The starting design is a 124-residue nanobody that rests all three of its CDR loops on a largely helical face of its target, a DUF416 family protein from Chitinophagaceae.

Target sequence: MPLLYATYKEEIKPLVEKLPEEKLLFAAVWTADYLDRQYGIYFNHIGHKEERDVLQNAIAFLWNVVDDAAAINLTEQRRHLKLVRNIDIDNLDFAIPDQCGILKIMEATESALVFVKNKNVNNVVDIGWHPIEVLNSVKDSVIPWYETPPNYEIDDPFFKEELTAQMRLYSFLNSNEPVSSAEKKIFRL

Starting nanobody: QVQLVESGGGLVQAGDSLRVSCAGSGFEYLPSLWGWFRQAPGKEREFVASIKSFGRKNYADSVRGRFTISRDNAESMMYLQMNSLKPEDTAVYYCAATEEYSSVTDDEEEYDYWGQGTQVTVSS

Predicted structure:
Amino acid sequence: MPLLYATYKEEIKPLVEKLPEEKLLFAAVWTADYLDRQYGIYFNHIGHKEERDVLQNAIAFLWNVVDDAAAINLTEQRRHLKLVRNIDIDNLDFAIPDQCGILKIMEATESALVFVKNKNVNNVVDIGWHPIEVLNSVKDSVIPWYETPPNYEIDDPFFKEELTAQMRLYSFLNSNEPVSSAEKKIFRL
Amino acid sequence: QVQLVESGGGLVQAGDSLRVSCAGSGFEYLPSLWGWFRQAPGKEREFVASIKSFGRKNYADSVRGRFTISRDNAESMMYLQMNSLKPEDTAVYYCAATEEYSSVTDDEEEYDYWGQGTQVTVSS
Repeated sequence: MPLLYATYKEEIKPLVEKLPEEKLLFAAVWTADYLDRQYGIYFNHIGHKEERDVLQNAIAFLWNVVDDAAAINLTEQRRHLKLVRNIDIDNLDFAIPDQCGILKIMEATESALVFVKNKNVNNVVDIGWHPIEVLNSVKDSVIPWYETPPNYEIDDPFFKEELTAQMRLYSFLNSNEPVSSAEKKIFRL
Repeated sequence: QVQLVESGGGLVQAGDSLRVSCAGSGFEYLPSLWGWFRQAPGKEREFVASIKSFGRKNYADSVRGRFTISRDNAESMMYLQMNSLKPEDTAVYYCAATEEYSSVTDDEEEYDYWGQGTQVTVSS
């Protein structure tokens, strides 16, 4: 098991589990949107812009739910989830960082869409692991396997910027301050 | 109501190949996760393989390299291609699926829907 996942479970995941429903959705959409900003262009590079459009439309819907949960449209939630789950891109190698990034946009968006309906924290409790997994794939691709340091810990400088951003977000979300799509880039980029 | 129906089991000799299939119906969306499990006589049911939305696969160590999981979203089908079969692969093979999101793929408790099973028997 990667050392980072065990450390993530002990320090970050408990902060996510405590969040109220509206803050959990914000965290999930904040993560999916960030992943799209960082890695979404690779859909275009591999000739799959239509699949990226599906994801961007789903993320826009999710921001509308964040902004107005009382106006939630479960018919639209079902439509977006079906379209997202029907994405099937042949021959992706998820060990390649850009292609791992594409996968994590899809998984983060999927988990947020399921959460809109069933409100089960377990659908989004690991949301913060998605960008960390992309960073793991970057780290492995830059350092050959036989030269990879045996110890990817939570304080590893390579991961520190991402972990800091998540800790700041979850601390902010545990306050009483309301959030909306206006804060979609808070603590990142 | 979701139903899963396995097919394609049978009796084969060691070293042979066999493909089992699972037909799903009644899903509200599409499954986020499909899985194969198996149970040999007198043993606990064990994980064999899974495939998630977007194609990420996982395999038990005992079958890695010999078995290939795949799916067809348009037909709501999942498949398990079993090559280089051994007598130890003899079991009832169960199809499983869920429409919930989960990061855990090898735990029976993550799967909401189960088929009735199909028998695979590998003689030496």

Residues are numbered sequentially along each chain, without an antibody numbering scheme. In CDR1, E28 forms salt bridges with target R78 and K117, while the backbone of L30 hydrogen-bonds to target R85. In CDR2, F54 lies among target V84, I87, L103, M106, E107 and E110. CDR3 adds hydrogen bonds to target R85, N118, N123, D126 and H130. All structures and outcomes here come from computation, not from experiment. Each trial alters the working design, the best one so far, and is compared with it.

## Trial 1: Positions 56, 101 and 103

What happens with R56->L, Y101->V and S103->Y? R56 pairs with target E133 but lies near the positive K104. Y101 touches target E110, S111, N123 and H130, and S103 hydrogen-bonds to target D126.

The combination is predicted to be beneficial and becomes the working design. L56 meets target F94 and L103, and V101 fits against target E110, S111 and V114. Y103 lies along target E107, D126 and H130, hydrogen-bonding to the last. Added nonpolar contact and relief of charge repulsion may outweigh the lost salt bridge.

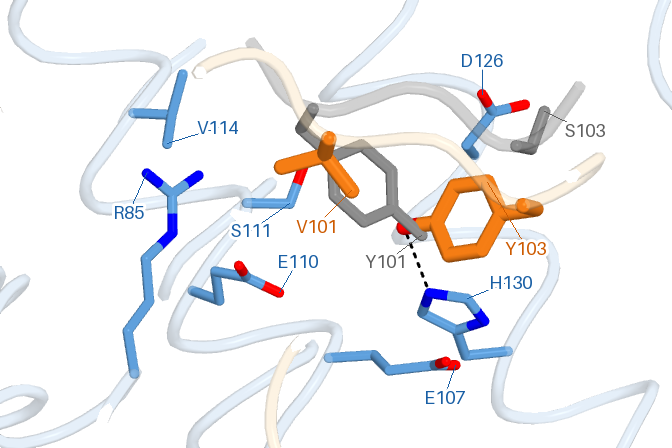
Y101->V and S103->Y, with old side chains gray, new ones orange, and target residues including S111, V114, D126 and H130 blue. Only one of the repeated predictions is pictured each time, with dashes for its possible hydrogen bonds; some don't hold up in repeat predictions, and the text doesn't count them.

## Trial 2: Positions 29 and 56

How do Y29->T and L56->M fare? Y29 leans on target Q77, R78 and L81, and L56 on target F94 and L103.

The pair is expected to help, and both are kept. T29 touches target R78, L81 and K82 and adds a hydrogen bond to R85. M56 keeps leucine's partners, so the new bond is a plausible reason, though neither change is tested alone.

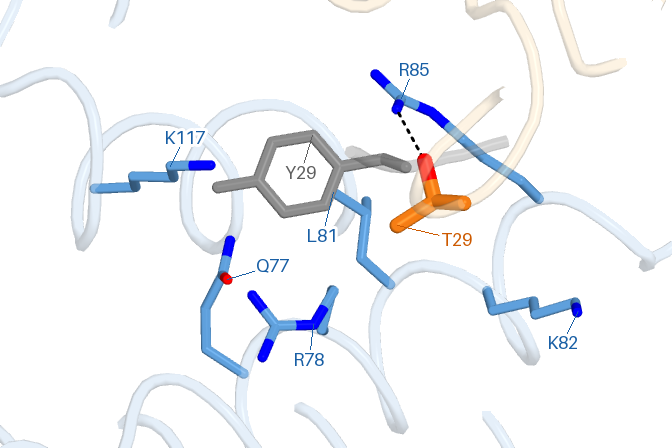
Y29->T beside target R78, L81, K82 and R85.

## Trial 3: Positions 30, 100 and 101

What about L30->T, E100->D and V101->Y? L30 rests on target R85 and N86, E100 hydrogen-bonds to target N118, and V101 contacts target E110, S111 and V114.

This set is predicted to be strongly damaging and is dropped. T30 keeps only its backbone bond, while D100 still reaches target N118. Y101 hydrogen-bonds to target E107 and H130 but leaves E110 and V114. The new polar contacts may not repay the lost packing.

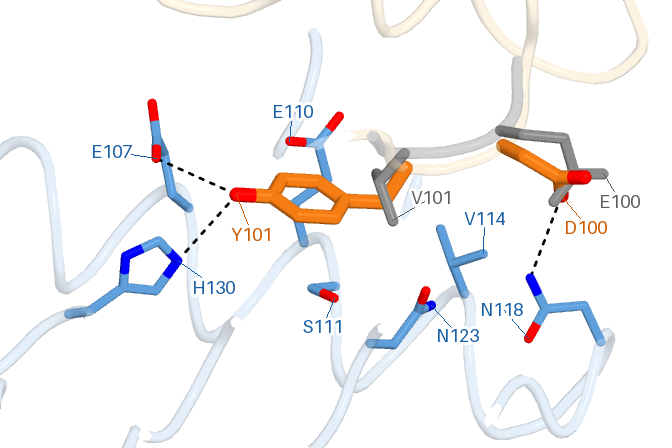
V101->Y and E100->D near target E107, V114, N118 and H130.

## Trial 4: Positions 54 and 99

What follows from F54->D and E99->L? F54 occupies the patch around target M106, and E99 bonds to target R85 through its backbone.

The prediction is severely deleterious, and the nanobody can no longer be placed reliably. With no contacts to inspect, one can only suspect that aspartate is ill suited to a greasy patch edged by target E107 and E110.

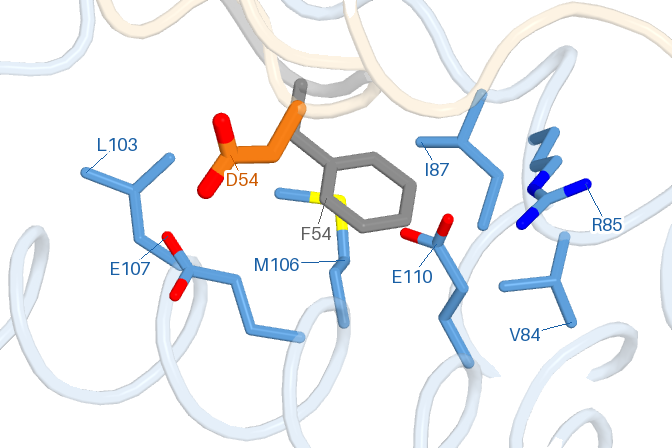
F54->D with target V84, M106, E107 and E110.

## Trial 5: Positions 53, 56 and 103

Do S53->N, M56->F and Y103->F help or hurt? S53 hydrogen-bonds to target E110, and M56 touches target F94 and L103. In the current model, Y103 lies against target Y5 and W129.

They are expected to hurt and are set aside. N53 bonds to the target's R85 backbone instead of E110, F56 retains only target F94, and F103 exchanges target W129 for D126. Any of these lost partners could matter.

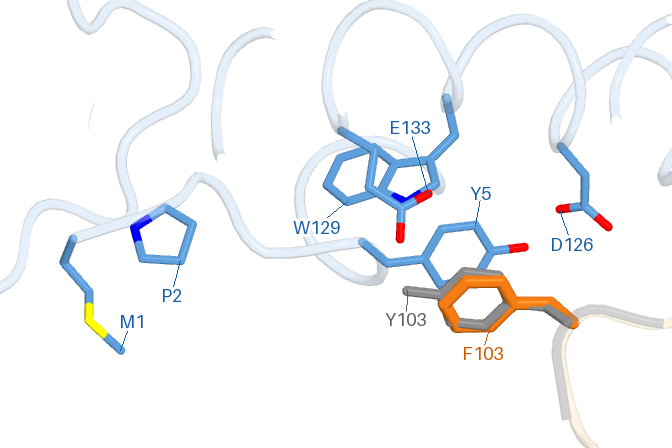
Y103->F beside target Y5, D126 and W129.

## Trial 6: Positions 54, 101 and 103

How does the interface take F54->E, V101->I and Y103->L? F54 covers the target's M106 patch, V101 sits by target S111 and V114, and Y103 by target Y5 and W129.

The trio is predicted to be highly damaging. I101 keeps valine's contacts, while the binder's new L103 loses target W129. E54 puts a negative charge close to target E107 and E110, making repulsion a likely contributor.

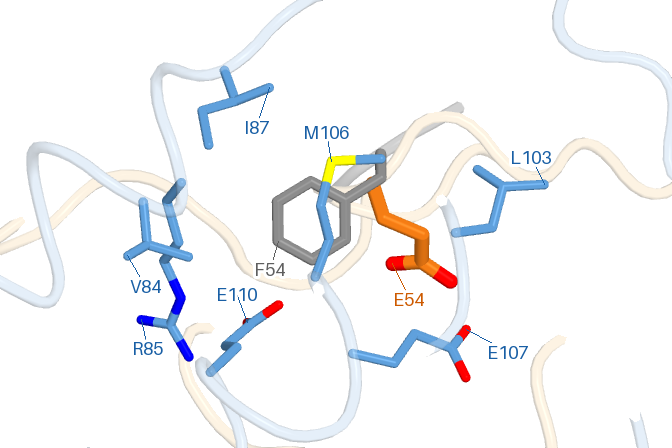
F54->E among target L103, M106, E107 and E110.

## Trial 7: Positions 54 and 101

What do F54->M and V101->T do? The F54 ring reaches target V84, I87 and L103 as well as M106, and V101 meets target E110, S111 and V114.

Together they are predicted to be deleterious, so the working design stands. T101 keeps valine's partners and adds hydrogen bonds to target S111 and N123, but M54 loses target V84, I87 and L103. A flexible chain probably covers this patch less well than a ring.

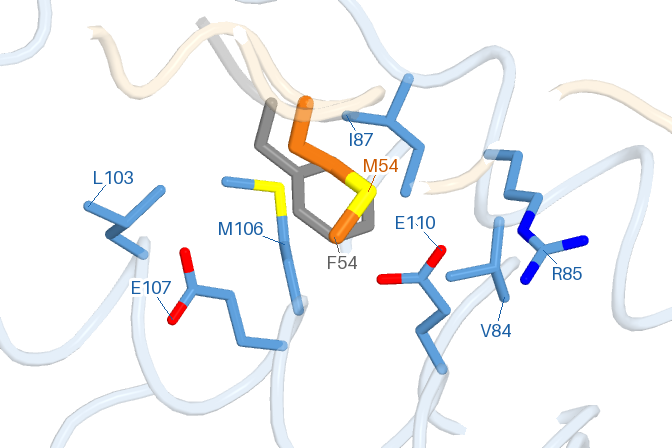
F54->M facing target V84, I87, L103 and M106.

## Trial 8: Positions 29, 53 and 54

Where do T29->L, S53->H and F54->I lead? T29 hydrogen-bonds to target R85, S53 does so to target E110, and F54 spans the target's M106 patch.

They are expected to hurt considerably. H53 bonds to both target E110 and the R85 backbone, but L29 loses threonine's hydrogen bond and I54 touches only target L103 and E107. Being hydrophobic may not be enough at position 54.

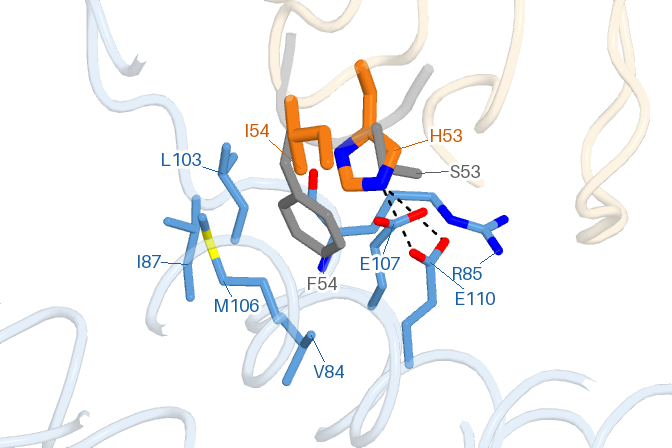
F54->I and S53->H near target R85, L103, E107 and E110.

## Trial 9: Positions 30, 56, 103 and 104

What is the effect of L30->Y, M56->Y, Y103->H and V104->M? L30 contacts target R85 and N86, M56 target F94 and L103, and Y103 target Y5 and W129. V104 has no consistent partner.

The set is predicted to be damaging. Y30 gains target K82 and M104 stays unengaged, while Y56 loses target L103 and H103 loses target W129. Those losses echo trial 5 and may explain the result.

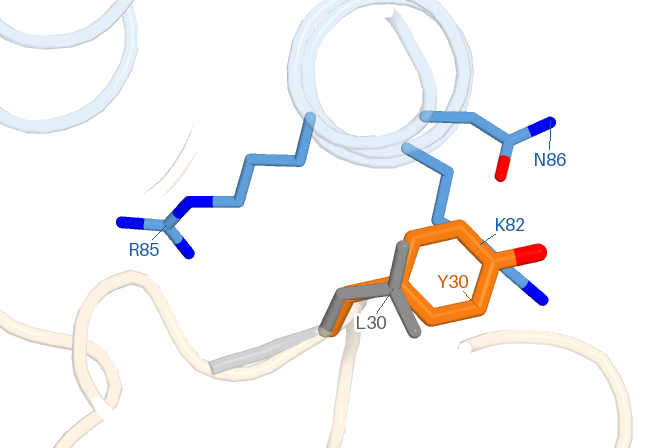
L30->Y beside target K82, R85 and N86.

## Trial 10: Positions 32, 52 and 100

How do S32->R, K52->T and E100->A play out? S32 only grazes target R85 and E110, K52 forms a salt bridge with target E107, and E100 bonds to target N118.

A strongly deleterious effect is predicted. R32 pairs with target E110, but T52 and A100 make no lasting contact, and binder S53 and V101 both lose their hold on E110. The new salt bridge seems a poor trade for these interactions.

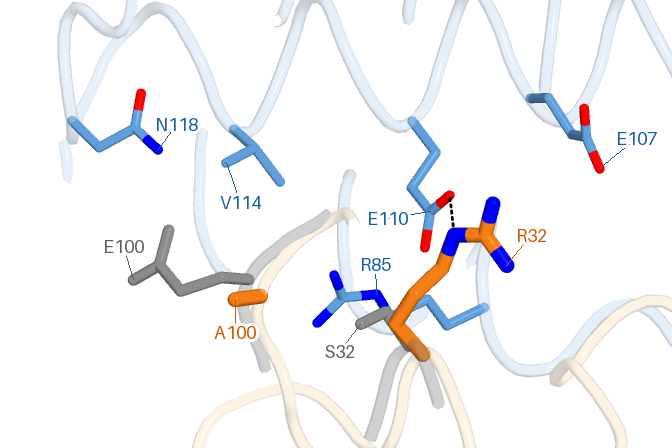
S32->R and E100->A with target R85, E110 and N118.

## Trial 11: Positions 28, 30 and 53

What if arginines arrive through E28->R, L30->R and S53->R? E28 contacts target R78 and K117, L30 target R85 and N86, and S53 target E110.

This is expected to hurt badly, and no dependable binding geometry emerges. Repulsion is a reasonable guess, since CDR1 faces the target's positive R78, K82, R85 and K117.

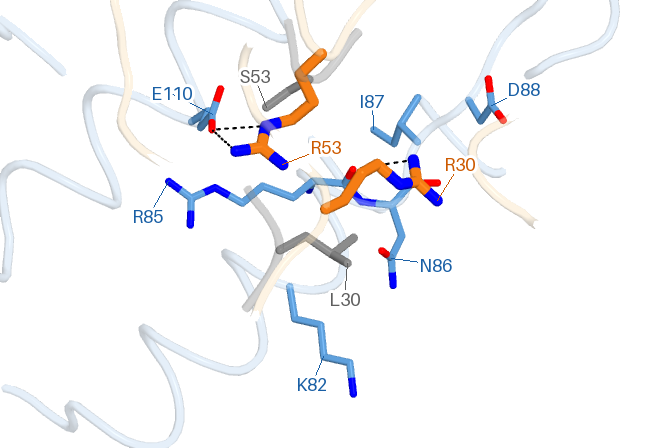
L30->R and S53->R with target K82, R85 and E110.

## Trial 12: Positions 53, 54 and 104

What comes of S53->L, F54->K and V104->G? S53 bonds to target E110, F54 sits on the target's M106 patch, and V104 makes no regular contact.

The changes are predicted to be very damaging, leaving the nanobody's position uncertain. Contacts cannot explain this, but removing a hydroxyl and a ring together plausibly unseats CDR2.

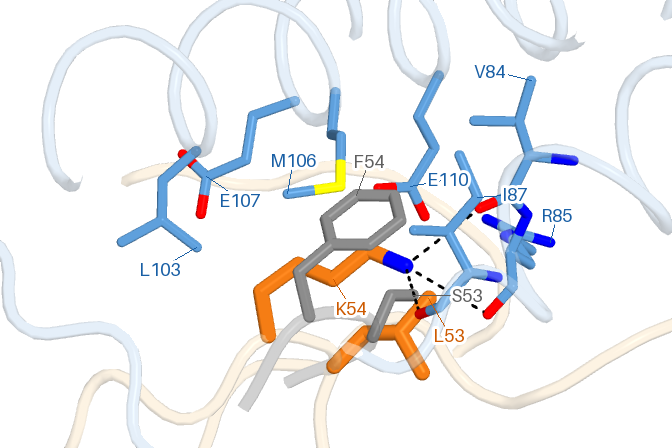
F54->K and S53->L with target R85, M106 and E110.

## Trial 13: Positions 30, 53, 56 and 101

How does the design respond to L30->G, S53->T, M56->L and V101->T? L30 touches target R85 and N86, S53 target E110, M56 target F94 and L103, and V101 target E110, S111 and V114.

The combination is predicted to be advantageous, and all four changes enter the working design. G30 keeps the backbone bond to target R85, and L56 keeps methionine's partners. T53 still bonds to target E110 while also resting against it and R85. T101 hydrogen-bonds to target S111 and N123.

Threonine offers both a hydroxyl and a methyl group, which may suit these partly polar sites. T101 makes the same bonds in trial 7, suggesting that F54->M is the liability there.

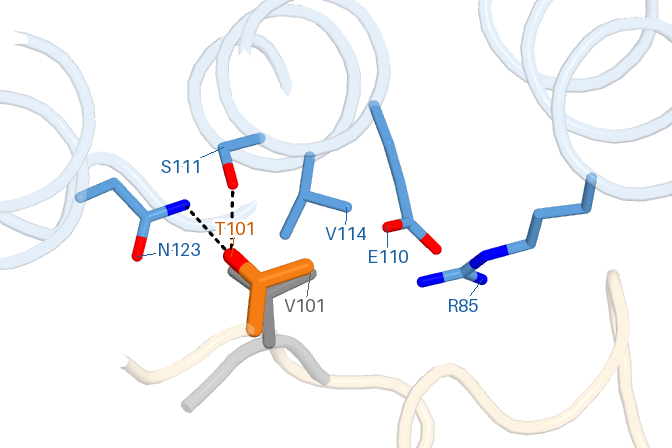
V101->T beside target E110, S111 and N123.

## Trial 14: Positions 29, 53, 101 and 103

What happens when T29->Y, T53->S, T101->Y and Y103->S restore starting residues? The threonines hydrogen-bond to target R85, to E110, and to S111 and N123, respectively. Y103 contacts target Y5, W129 and D126.

The reversal is predicted to be highly deleterious and is discarded. Y29 lacks the bond to target R85, Y101 bonds to target D126 instead of S111 and N123, and S103 merely brushes D126. Lost hydrogen bonds and lost packing at positions 53 and 103 probably add up.

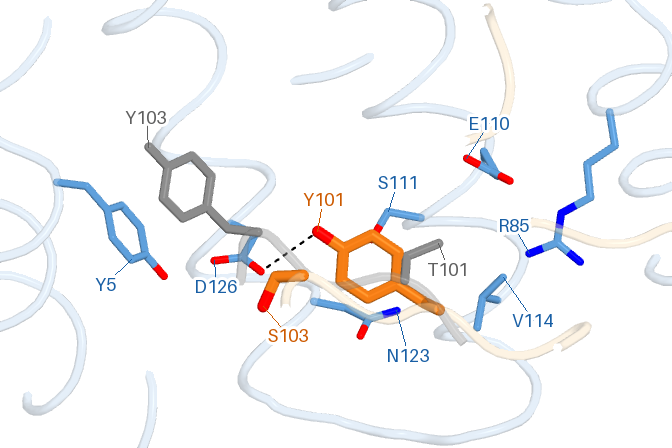
T101->Y and Y103->S near target Y5, S111, N123 and D126.

## Trial 15: Positions 55, 102 and 103

What do G55->L, S102->Y and Y103->I bring? G55 skims target F94, S102 skims target D126, and Y103 leans on target Y5 and W129.

They are expected to hurt greatly. L55 finds no stable partner and Y102 makes only glancing contact, yet I103 preserves tyrosine's partners. The contacts do not explain so large a loss, though replacing glycine might strain CDR2.

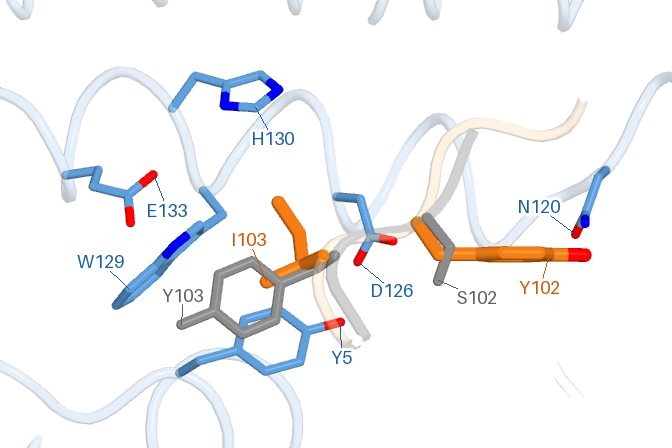
Y103->I and S102->Y near target Y5, N120, D126 and W129.

## Trial 16: Positions 29, 32, 100 and 101

How about T29->W, S32->Y, E100->S and T101->K? T29 bonds to target R85, S32 lightly touches target R85 and E110, E100 bonds to target N118, and T101 to target S111 and N123.

The set is predicted to be severely damaging, with no trustworthy model of the complex. Large side chains replacing small ones may crowd the interface, but no single change can be blamed.

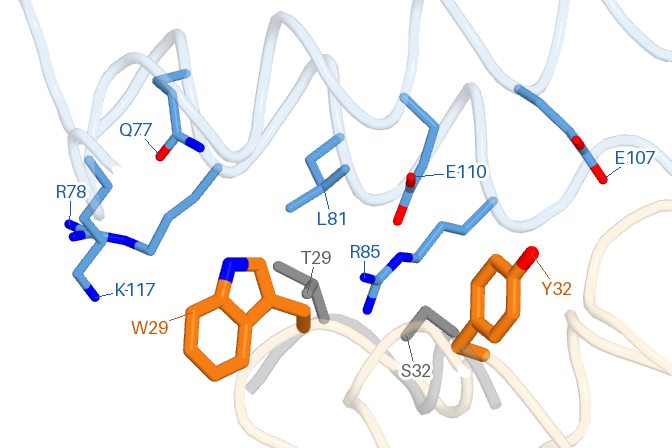
T29->W and S32->Y with target R78, L81, R85 and E110.

## Trial 17: Positions 54 and 99

What results from F54->R and E99->D? F54 now contacts target V84, M106, E107 and E110, and the E99 backbone bonds to target R85.

The pair is expected to hurt substantially. D99 keeps the backbone bond, and R54 forms a salt bridge with target E110 and a hydrogen bond to the V84 backbone. Binder T53, however, loses target E110. Arginine may displace its neighbor while lacking the ring's broad nonpolar face.

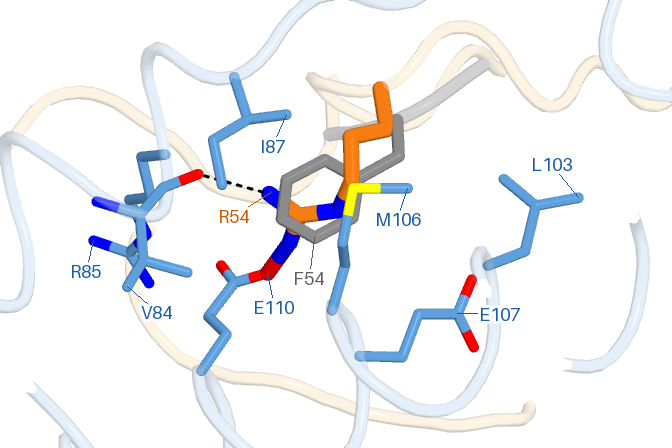
F54->R among target V84, M106 and E110.

## Trial 18: Positions 53 and 101

What do T53->S and T101->Y do by themselves? T53 contacts target R85 and E110, and T101 target E110, S111 and N123.

They are predicted to be deleterious and are not kept. S53 retains its hydrogen bond but loses threonine's packing. Y101 shifts its bonds to target E107 and H130, and binder Y103 loses its backbone bond to target D126. The drop is smaller than in trial 14, suggesting that T29, Y103 or both also matter.

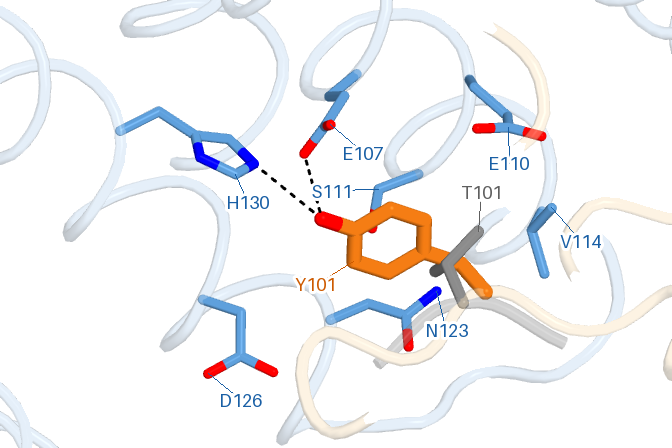
T101->Y beside target E107, S111, N123 and H130.

## What this target wants

The best design overall comes from trial 13 and is predicted to be far better than the start, with a confidently modelled interface. It carries Y29->T, L30->G, S53->T, R56->L, Y101->T and S103->Y.

Final nanobody: QVQLVESGGGLVQAGDSLRVSCAGSGFETGPSLWGWFRQAPGKEREFVASIKTFGLKNYADSVRGRFTISRDNAESMMYLQMNSLKPEDTAVYYCAATEETSYVTDDEEEYDYWGQGTQVTVSS

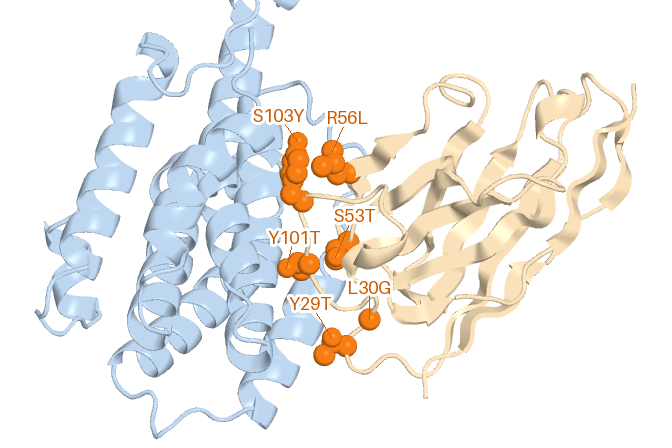
The final complex, with the target pale blue, the binder pale orange and side chains that differ from the start as orange spheres.

Because changes always come in groups, preferences at single positions are inferences. The predictions most consistently favor phenylalanine at binder position 54, against target V84 and M106: every design with an acidic, basic or nonaromatic hydrophobic replacement fares worse. Nearby, they favor leucine or methionine at 56, which reach both target F94 and L103, whereas aromatic rings reach only F94.

Around this core, the predictions favor threonine at 29, 53 and 101, combining close packing with hydrogen bonds to target R85, E110, S111 and N123. They also favor tyrosine at 103 against target Y5 and W129, and retaining E28 by target R78 and K117 and E100 by target N118. Binder positions 30 and 99 hold target R85 through their backbones, and glycine appears sufficient at 30.

The predictions argue against positive charge in CDR1 opposite the target's basic residues, any charge at 54, and large side chains such as tyrosine or lysine at 101. They also caution against gaining a salt bridge to target E110 at the cost of the hydrogen bond that binder position 53 already makes there.